# Editing a minibinder against a TlpA family protein disulfide reductase

The target was a TlpA family protein disulfide reductase from Hyphomicrobiales.

Target sequence: MRLFSLALAITLAASGASAFDFKPYGRGAFSQLTKAHAGKPLIVHFWSVTCPACLAELPQWAKIAGEKKGIDIVFVNTDGDEDRPRAQARMEKAGLANADHYGFADDFVEKLYFEADNSWRGELPFTALVAPDGAVVTVTGAVDDPLIVEWLEKRAGK

Starting binder: SFFIRVMRRHFRQLEREDPAAARELKRQVERAGPGDKKAMIRAFLSLLYPDMSDREMSAIVDWFADGMTIDEVKEAVA

Predicted complex (target, then binder):
């Protein structure tokens, strides 16, 4: 008498919400980013969970990231380690889990401001628009700022 | 102003991490005149960031000094 072993195949459906960690944004990080992305347009967008305007516009950044295939977009969270789990949750909720994420990793945050733009005093939202040749234009304010909109329109459909 | 607030925050950090250095810096700043402004800012930032290159330190010192008077430096460490 041979017993047939019924193999119970348990299929675990992995419902993957993408998880991410923030890469460290320390001294020299801005220059490293502009060099690593040379030859393509790059947006470096700085934001915080304590910035209501930043949070309100995340859906628009998700739309831009989905539509602008020829533009590299890097998000830099300016919060400290205590707020980083909240920052992750907000980017996941906005549909930006698969984006390129950095977080401030230096207590001399003013050095990080200065390296991006020596006129920047840490106001948020803050956006660096980097041309393929490395030329930088910075914008303090919302994603609908005419400088951001015009810069994006010049690169429409890419 | 931005630079006064920033320097106060860094000075409070120095007071926690090295209170003797903070007291000595405060004494130096209290005696400083207008011509000593960059030297005082440099002395302060060098205590917090001793590994910063001289070129980077000079750039950030100039940035702070362009935004502050010596009296504002004194206020920030008061």

Every structure and outcome here came from computational prediction, and none was measured at the bench.

## The surface around target Phe108 and Glu110

The first candidate combined p.Phe2Gln, p.Met52Ala and p.Phe64Trp in the binder and scored far below the starting design. Binder Phe2 had rested against target Arg121, Met52 against target Phe108 and Lys111, and Phe64 against that same Phe108. The edited binder could not be placed reliably, so its new contacts were unknown.

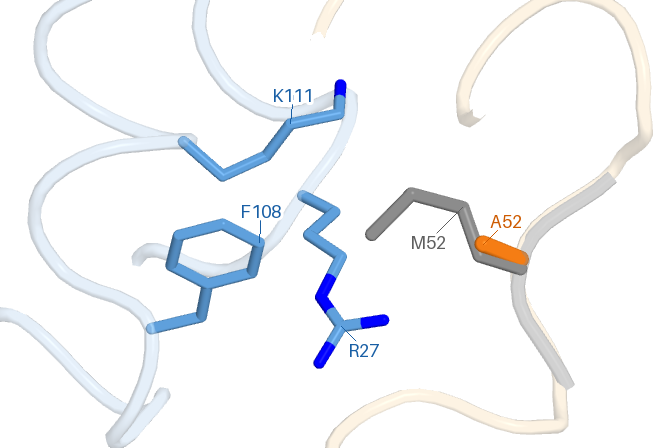
The p.Met52Ala edit is overlaid on the earlier pose, with the old side chain gray, the new one orange, and target Arg27, Phe108 and Lys111 blue. The close-ups each come from a single predicted structure, whose polar contacts are dashed; a bond that most other predictions lack is treated as absent in the text.

The edits p.Phe2Ile, p.Arg9Lys and p.Phe64Leu were predicted to be strongly deleterious. They removed two aromatic rings and shortened the side chain that had formed a salt bridge with target Glu110. Although charge and hydrophobic character were preserved, no dependable pose emerged.

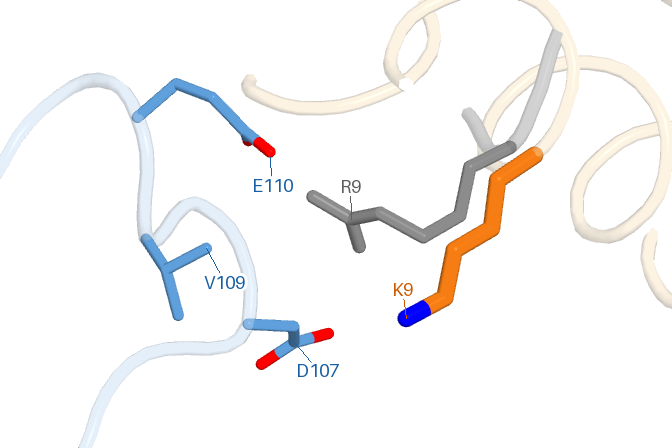
Here p.Arg9Lys is laid onto the earlier pose beside target Asp107, Val109 and Glu110.

A candidate carrying p.Phe3His, p.Leu45His and p.Glu56Ile also scored far below the start. The original residues had touched target Arg121, Phe108 and Lys111, respectively. Polar histidines may have been poor substitutes for hydrophobic packing, but the docking was too uncertain to tell.

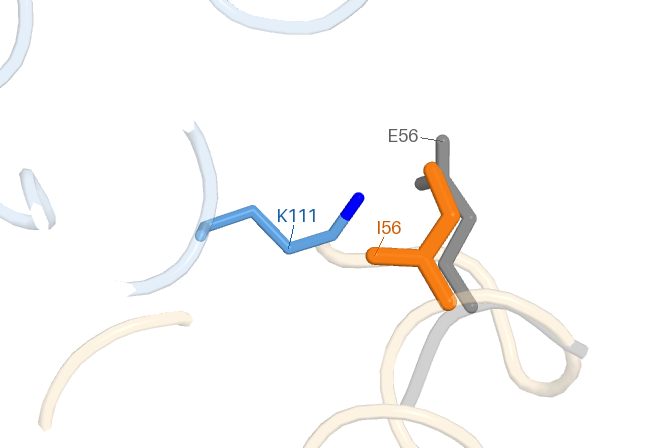
The p.Glu56Ile edit is superimposed on the earlier pose near target Lys111.

On its own, p.His10Leu was computed to be favorable, and this candidate became the current lead. In binder helix 1, histidine had contacted target Phe108 and hydrogen-bonded to target Glu110; leucine kept only the former contact. Binder Phe2 now reached Glu110, while binder Leu45 lost touch with Phe108. A nonpolar neighbor for the target's ring plausibly outweighed the hydrogen bond.

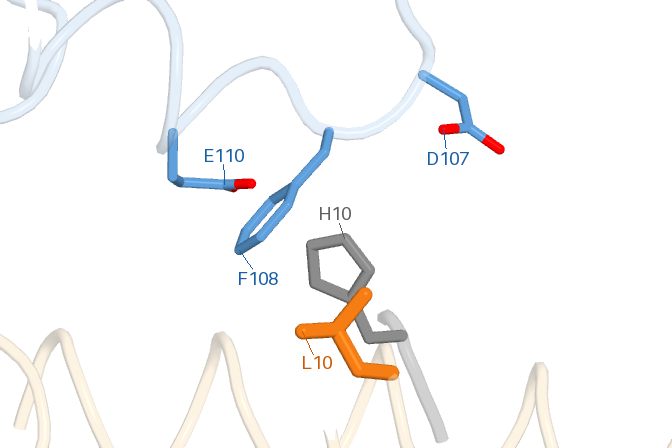
The p.His10Leu edit appears with target Asp107, Phe108 and Glu110.

## Binder helix 4 and the surrounding scaffold

Adding p.Phe11Tyr, p.Ala43Glu and p.Ala59Glu was predicted to be beneficial, and all three were carried forward. Binder positions 11 and 43 had no consistent target contact before or after. Binder Glu59 lay against target Phe114, as alanine had, perhaps offering the ring more surface, and binder Leu45 regained target Phe108. No single edit could be credited.

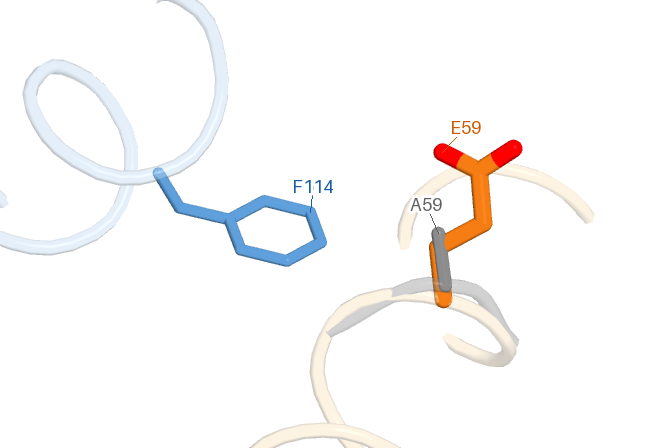
The p.Ala59Glu edit is shown beside target Phe114.

Together, p.Gln13Asp, p.Glu56Gln and p.Phe64Leu were predicted to be severely damaging. In the current lead, Gln13 hydrogen-bonded to target Asp107 and Glu56 formed a salt bridge with target Lys111. The new pose was unreliable, possibly because the edits set acid beside acid, neutralized a bridging charge and took a ring away from target Phe108.

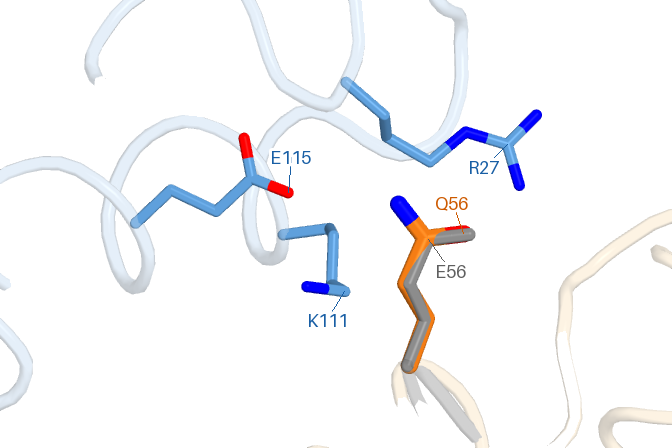
Target Arg27, Lys111 and Glu115 are drawn around p.Glu56Gln.

The combination of p.Tyr49His, p.Glu56Ser and p.Ile60Val scored far below the current lead. Binder Ser56 only grazed target Lys111, Val60 fell short of target Phe114, and Leu45 lost target Phe108. Binder His49 retained Phe108 and hydrogen-bonded to target Arg27, which also gained a salt bridge from binder Asp51. These loop contacts apparently could not offset the losses.

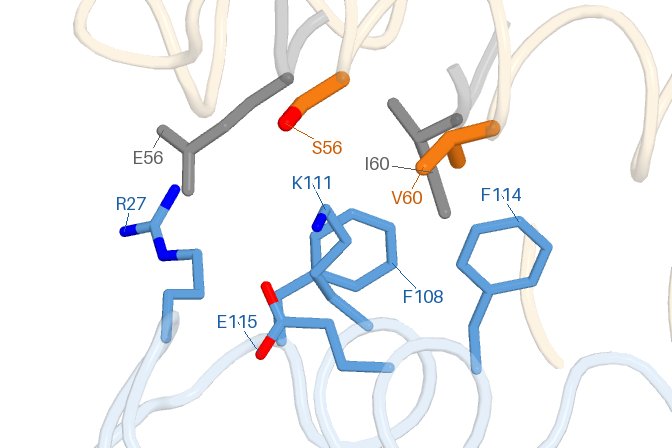
The p.Ile60Val and p.Glu56Ser edits appear with target Arg27, Phe108, Lys111, Phe114 and Glu115.

Next, p.Leu45Glu, p.Glu59Tyr and p.Ile60Phe were computed to be highly unfavorable. Binder Leu45 had touched target Phe108, Glu59 had met target Phe114, and Ile60 had contacted both rings and target Lys111. Charge in a nonpolar patch and crowding were both plausible causes, with no trustworthy pose to distinguish them.

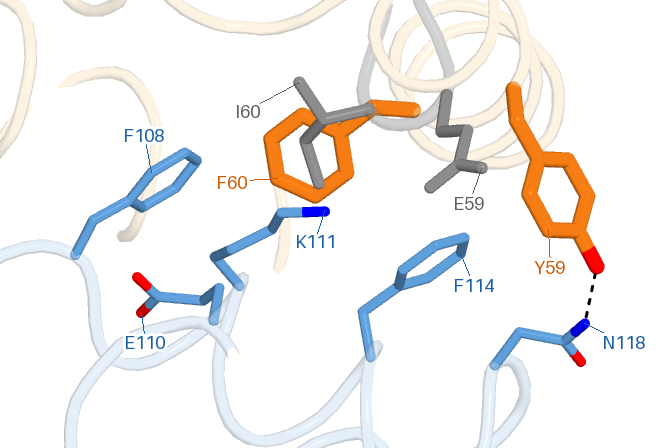
The p.Ile60Phe and p.Glu59Tyr edits are shown near target Phe108, Lys111 and Phe114.

The set p.Lys37Leu, p.Ala39Glu and p.Phe44Leu was predicted to be advantageous and joined the current lead. These binder helix 3 positions made no lasting target contact in either form. Elsewhere, binder Tyr49 gained a hydrogen bond to target Asp107, and binder Met52 lost contact with target Arg27. Any benefit was presumably indirect, perhaps through the binder's own packing.

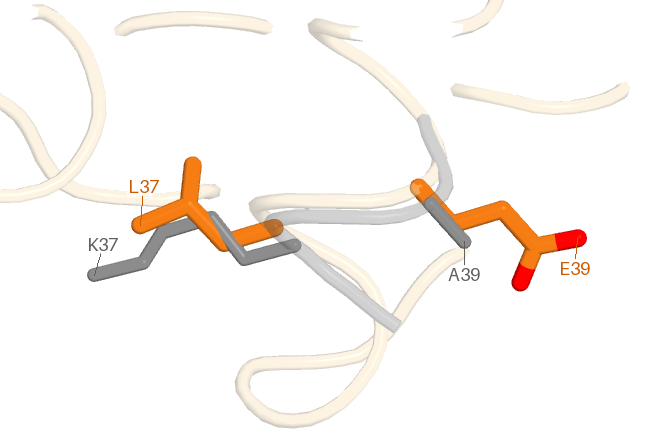
The p.Lys37Leu and p.Ala39Glu edits have no target residue close enough to draw.

With p.Phe3Arg, p.Glu56Tyr and p.Glu59Gly, the candidate scored far below the updated lead. It found no convincing placement. Binder Arg3 might have repelled target Arg121 where phenylalanine had packed, Tyr56 could not keep the salt bridge to target Lys111, and Gly59 offered target Phe114 no side chain.

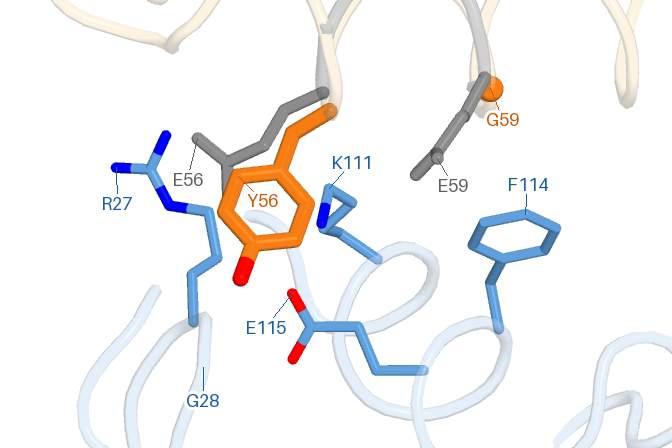
The p.Glu56Tyr and p.Glu59Gly edits are overlaid on the earlier pose near target Lys111, Phe114 and Glu115.

## Contacts with target Asp107, Glu110 and Phe114

The edits p.Val6Pro, p.Tyr49Phe and p.Glu59Asn were predicted to be markedly deleterious. Binder Pro6 still touched target Glu110, and Asn59 still met target Phe114. Binder Phe49 kept target Phe108 but lacked the hydroxyl that had bonded to target Asp107. Binder Arg9 gained a hydrogen bond to that aspartate's backbone, apparently too little to compensate for this loss or for possible proline strain in helix 1.

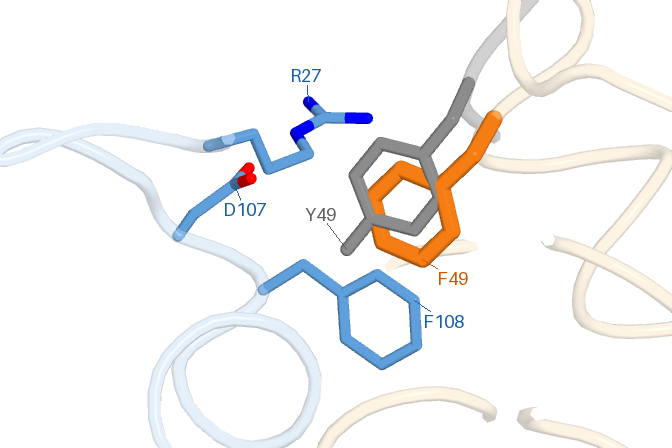
Target Arg27, Asp107 and Phe108 accompany p.Tyr49Phe.

Combining p.Arg9Leu, p.Leu10Ser and p.Glu59Tyr was computed to be very unfavorable. This changed the binder's partners for target Glu110, Phe108 and Phe114 at once, removing a positive charge and a hydrophobic side chain. The resulting orientation was uncertain.

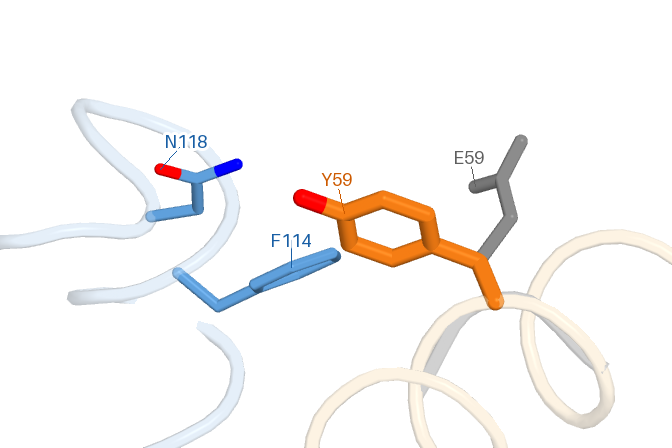
The p.Glu59Tyr edit is laid onto the earlier pose beside target Phe114 and Asn118.

The single edit p.Glu59Gln scored below the current lead. Glutamine still lay against target Phe114, but binder Tyr49 lost its hydrogen bond to target Asp107. Since glutamine and glutamate are similar in size, the charge seemed to matter, though the contacts did not show why.

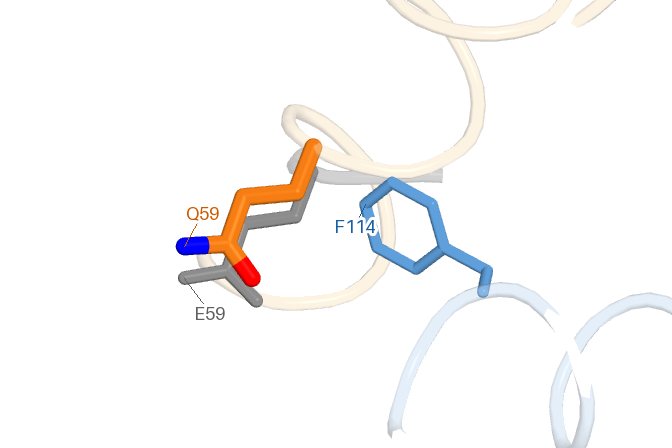
The p.Glu59Gln edit is drawn with target Phe114.

A candidate with p.Arg9Phe, p.Tyr49Phe and p.Glu59Phe was predicted to be highly damaging. Phenylalanine could reproduce neither binder Arg9's salt bridge to target Glu110 nor binder Tyr49's hydrogen bond to target Asp107. Despite the added hydrophobic surface, no well-defined complex resulted.

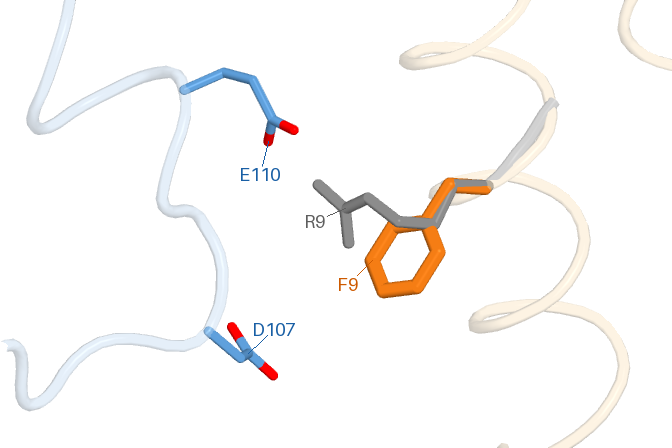
Here p.Arg9Phe is superimposed on the earlier pose by target Asp107 and Glu110.

The trio p.Phe2Asp, p.Arg9Ile and p.Phe64Trp scored far below the current lead. Binder Phe2 had touched target Glu110 and Arg121, so an aspartate there may have repelled Glu110 just as that residue lost its positive partner. Tryptophan may also have crowded target Phe108, but the pose was too doubtful to check.

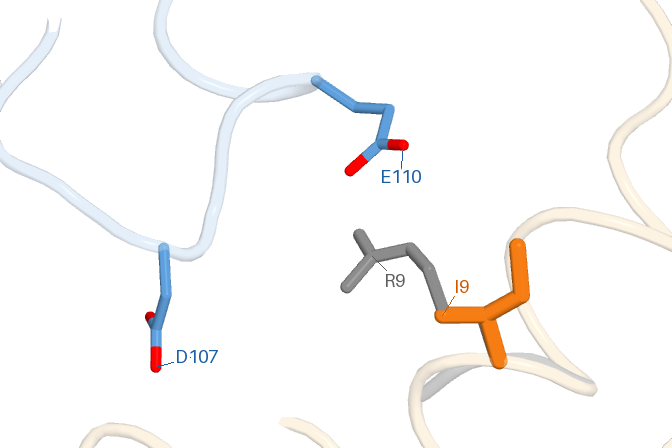
Target Asp107 and Glu110 are shown with p.Arg9Ile overlaid on the earlier pose.

Tried alone, p.Arg9Leu was predicted to be strongly deleterious. Replacing the arginine that paired with target Glu110 was enough to leave the binder without a reliable placement. Every candidate edited at this position shared that fate, suggesting that the salt bridge anchored helix 1. Lysine had come with other edits, so whether it could serve remained open.

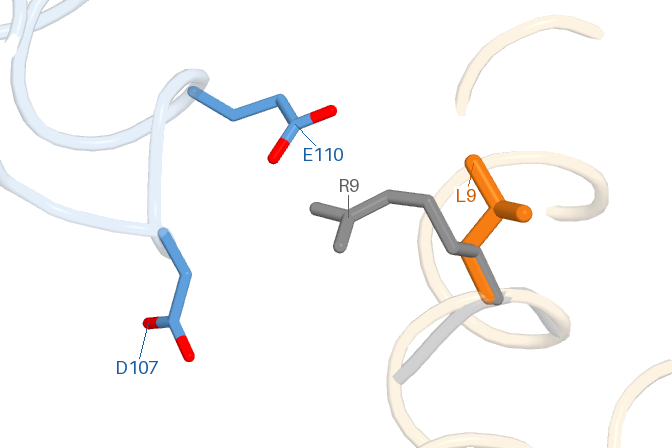
The p.Arg9Leu edit is set onto the earlier pose near target Asp107 and Glu110.

## Packing between target Phe108 and Phe114

The edits p.Phe3Ala, p.Glu59Asp and p.Phe64Ile were computed to be sharply unfavorable. Binder Ala3 and Ile64 lost steady contact with target Arg121 and Phe108, respectively, and binder Asp59 only brushed target Phe114. Binder Phe2 also lost target Glu110, and Met52 lost target Lys111. The smaller side chains seemed unable to span the gap.

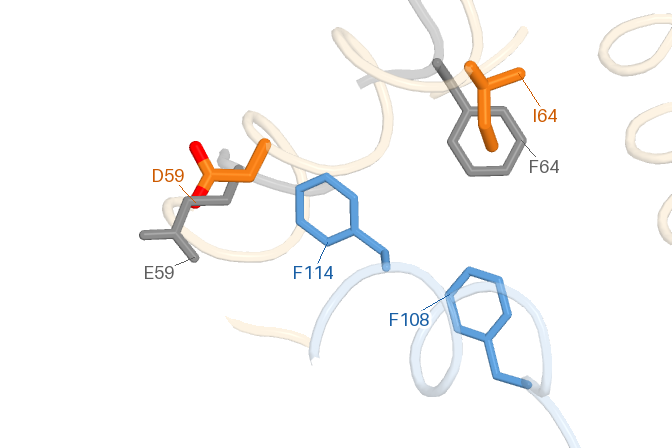
The p.Glu59Asp and p.Phe64Ile edits appear beside target Phe108 and Phe114.

A candidate bearing p.Tyr49Leu, p.Asp51Glu and p.Ile60Leu scored far below the current lead. Both leucines still touched target Phe108, but binder Leu49 lacked the hydrogen bond to target Asp107, Leu60 missed target Phe114, and Glu51 lost the salt bridge to target Arg27. Binder Gln13 and Leu45 also lost their contacts. Side-chain shape appeared to matter even where the chemistry was conserved.

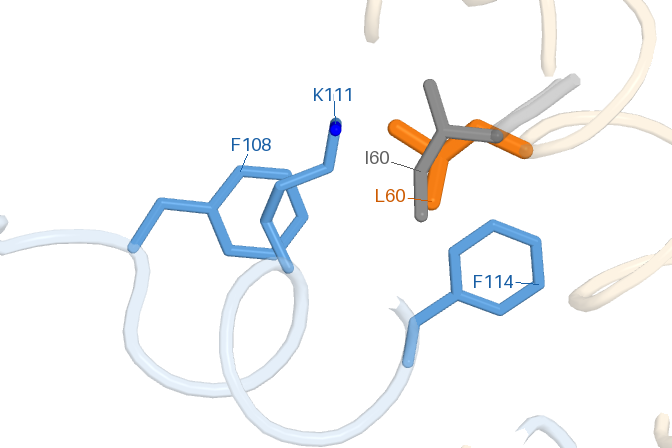
Target Phe108, Lys111 and Phe114 are drawn around p.Ile60Leu.

## What this target wants from a binder

The best design carried p.His10Leu, p.Phe11Tyr, p.Lys37Leu, p.Ala39Glu, p.Ala43Glu, p.Phe44Leu and p.Ala59Glu. It scored far above the start, and its interface was predicted with confidence.

Final binder: SFFIRVMRRLYRQLEREDPAAARELKRQVERAGPGDLKEMIRELLSLLYPDMSDREMSEIVDWFADGMTIDEVKEAVA

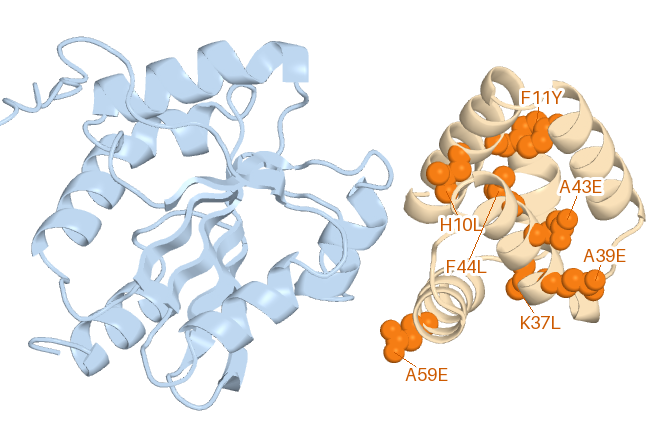
The whole final complex shows the target in pale blue, the binder in pale orange, and side chains that differ from the start as orange spheres.

The predictions favored a hydrophobic enclosure for target Phe108, built from binder Leu10, Leu45, Tyr49, Met52, Ile60 and Phe64. Binder Glu59, Ile60 and the never-edited Trp63 covered target Phe114, while the binder's aromatic Phe2, Phe3 and Trp63 lay against target Arg121.

Around that core, the favored design paired binder Arg9 with target Glu110, binder Glu56 with target Lys111, and binder Asp51 with target Arg27. Binder Gln13 and Tyr49 supplied hydrogen bonds to target Asp107.

Single edits gave the clearest preferences: arginine over leucine at binder position 9, leucine over histidine at 10, and glutamate over glutamine at 59. Less directly, grouped edits argued against shrinking the contacting aromatics, reshaping binder Ile60 or Phe64, placing proline in helix 1, or giving up the polar partnerships around the rim.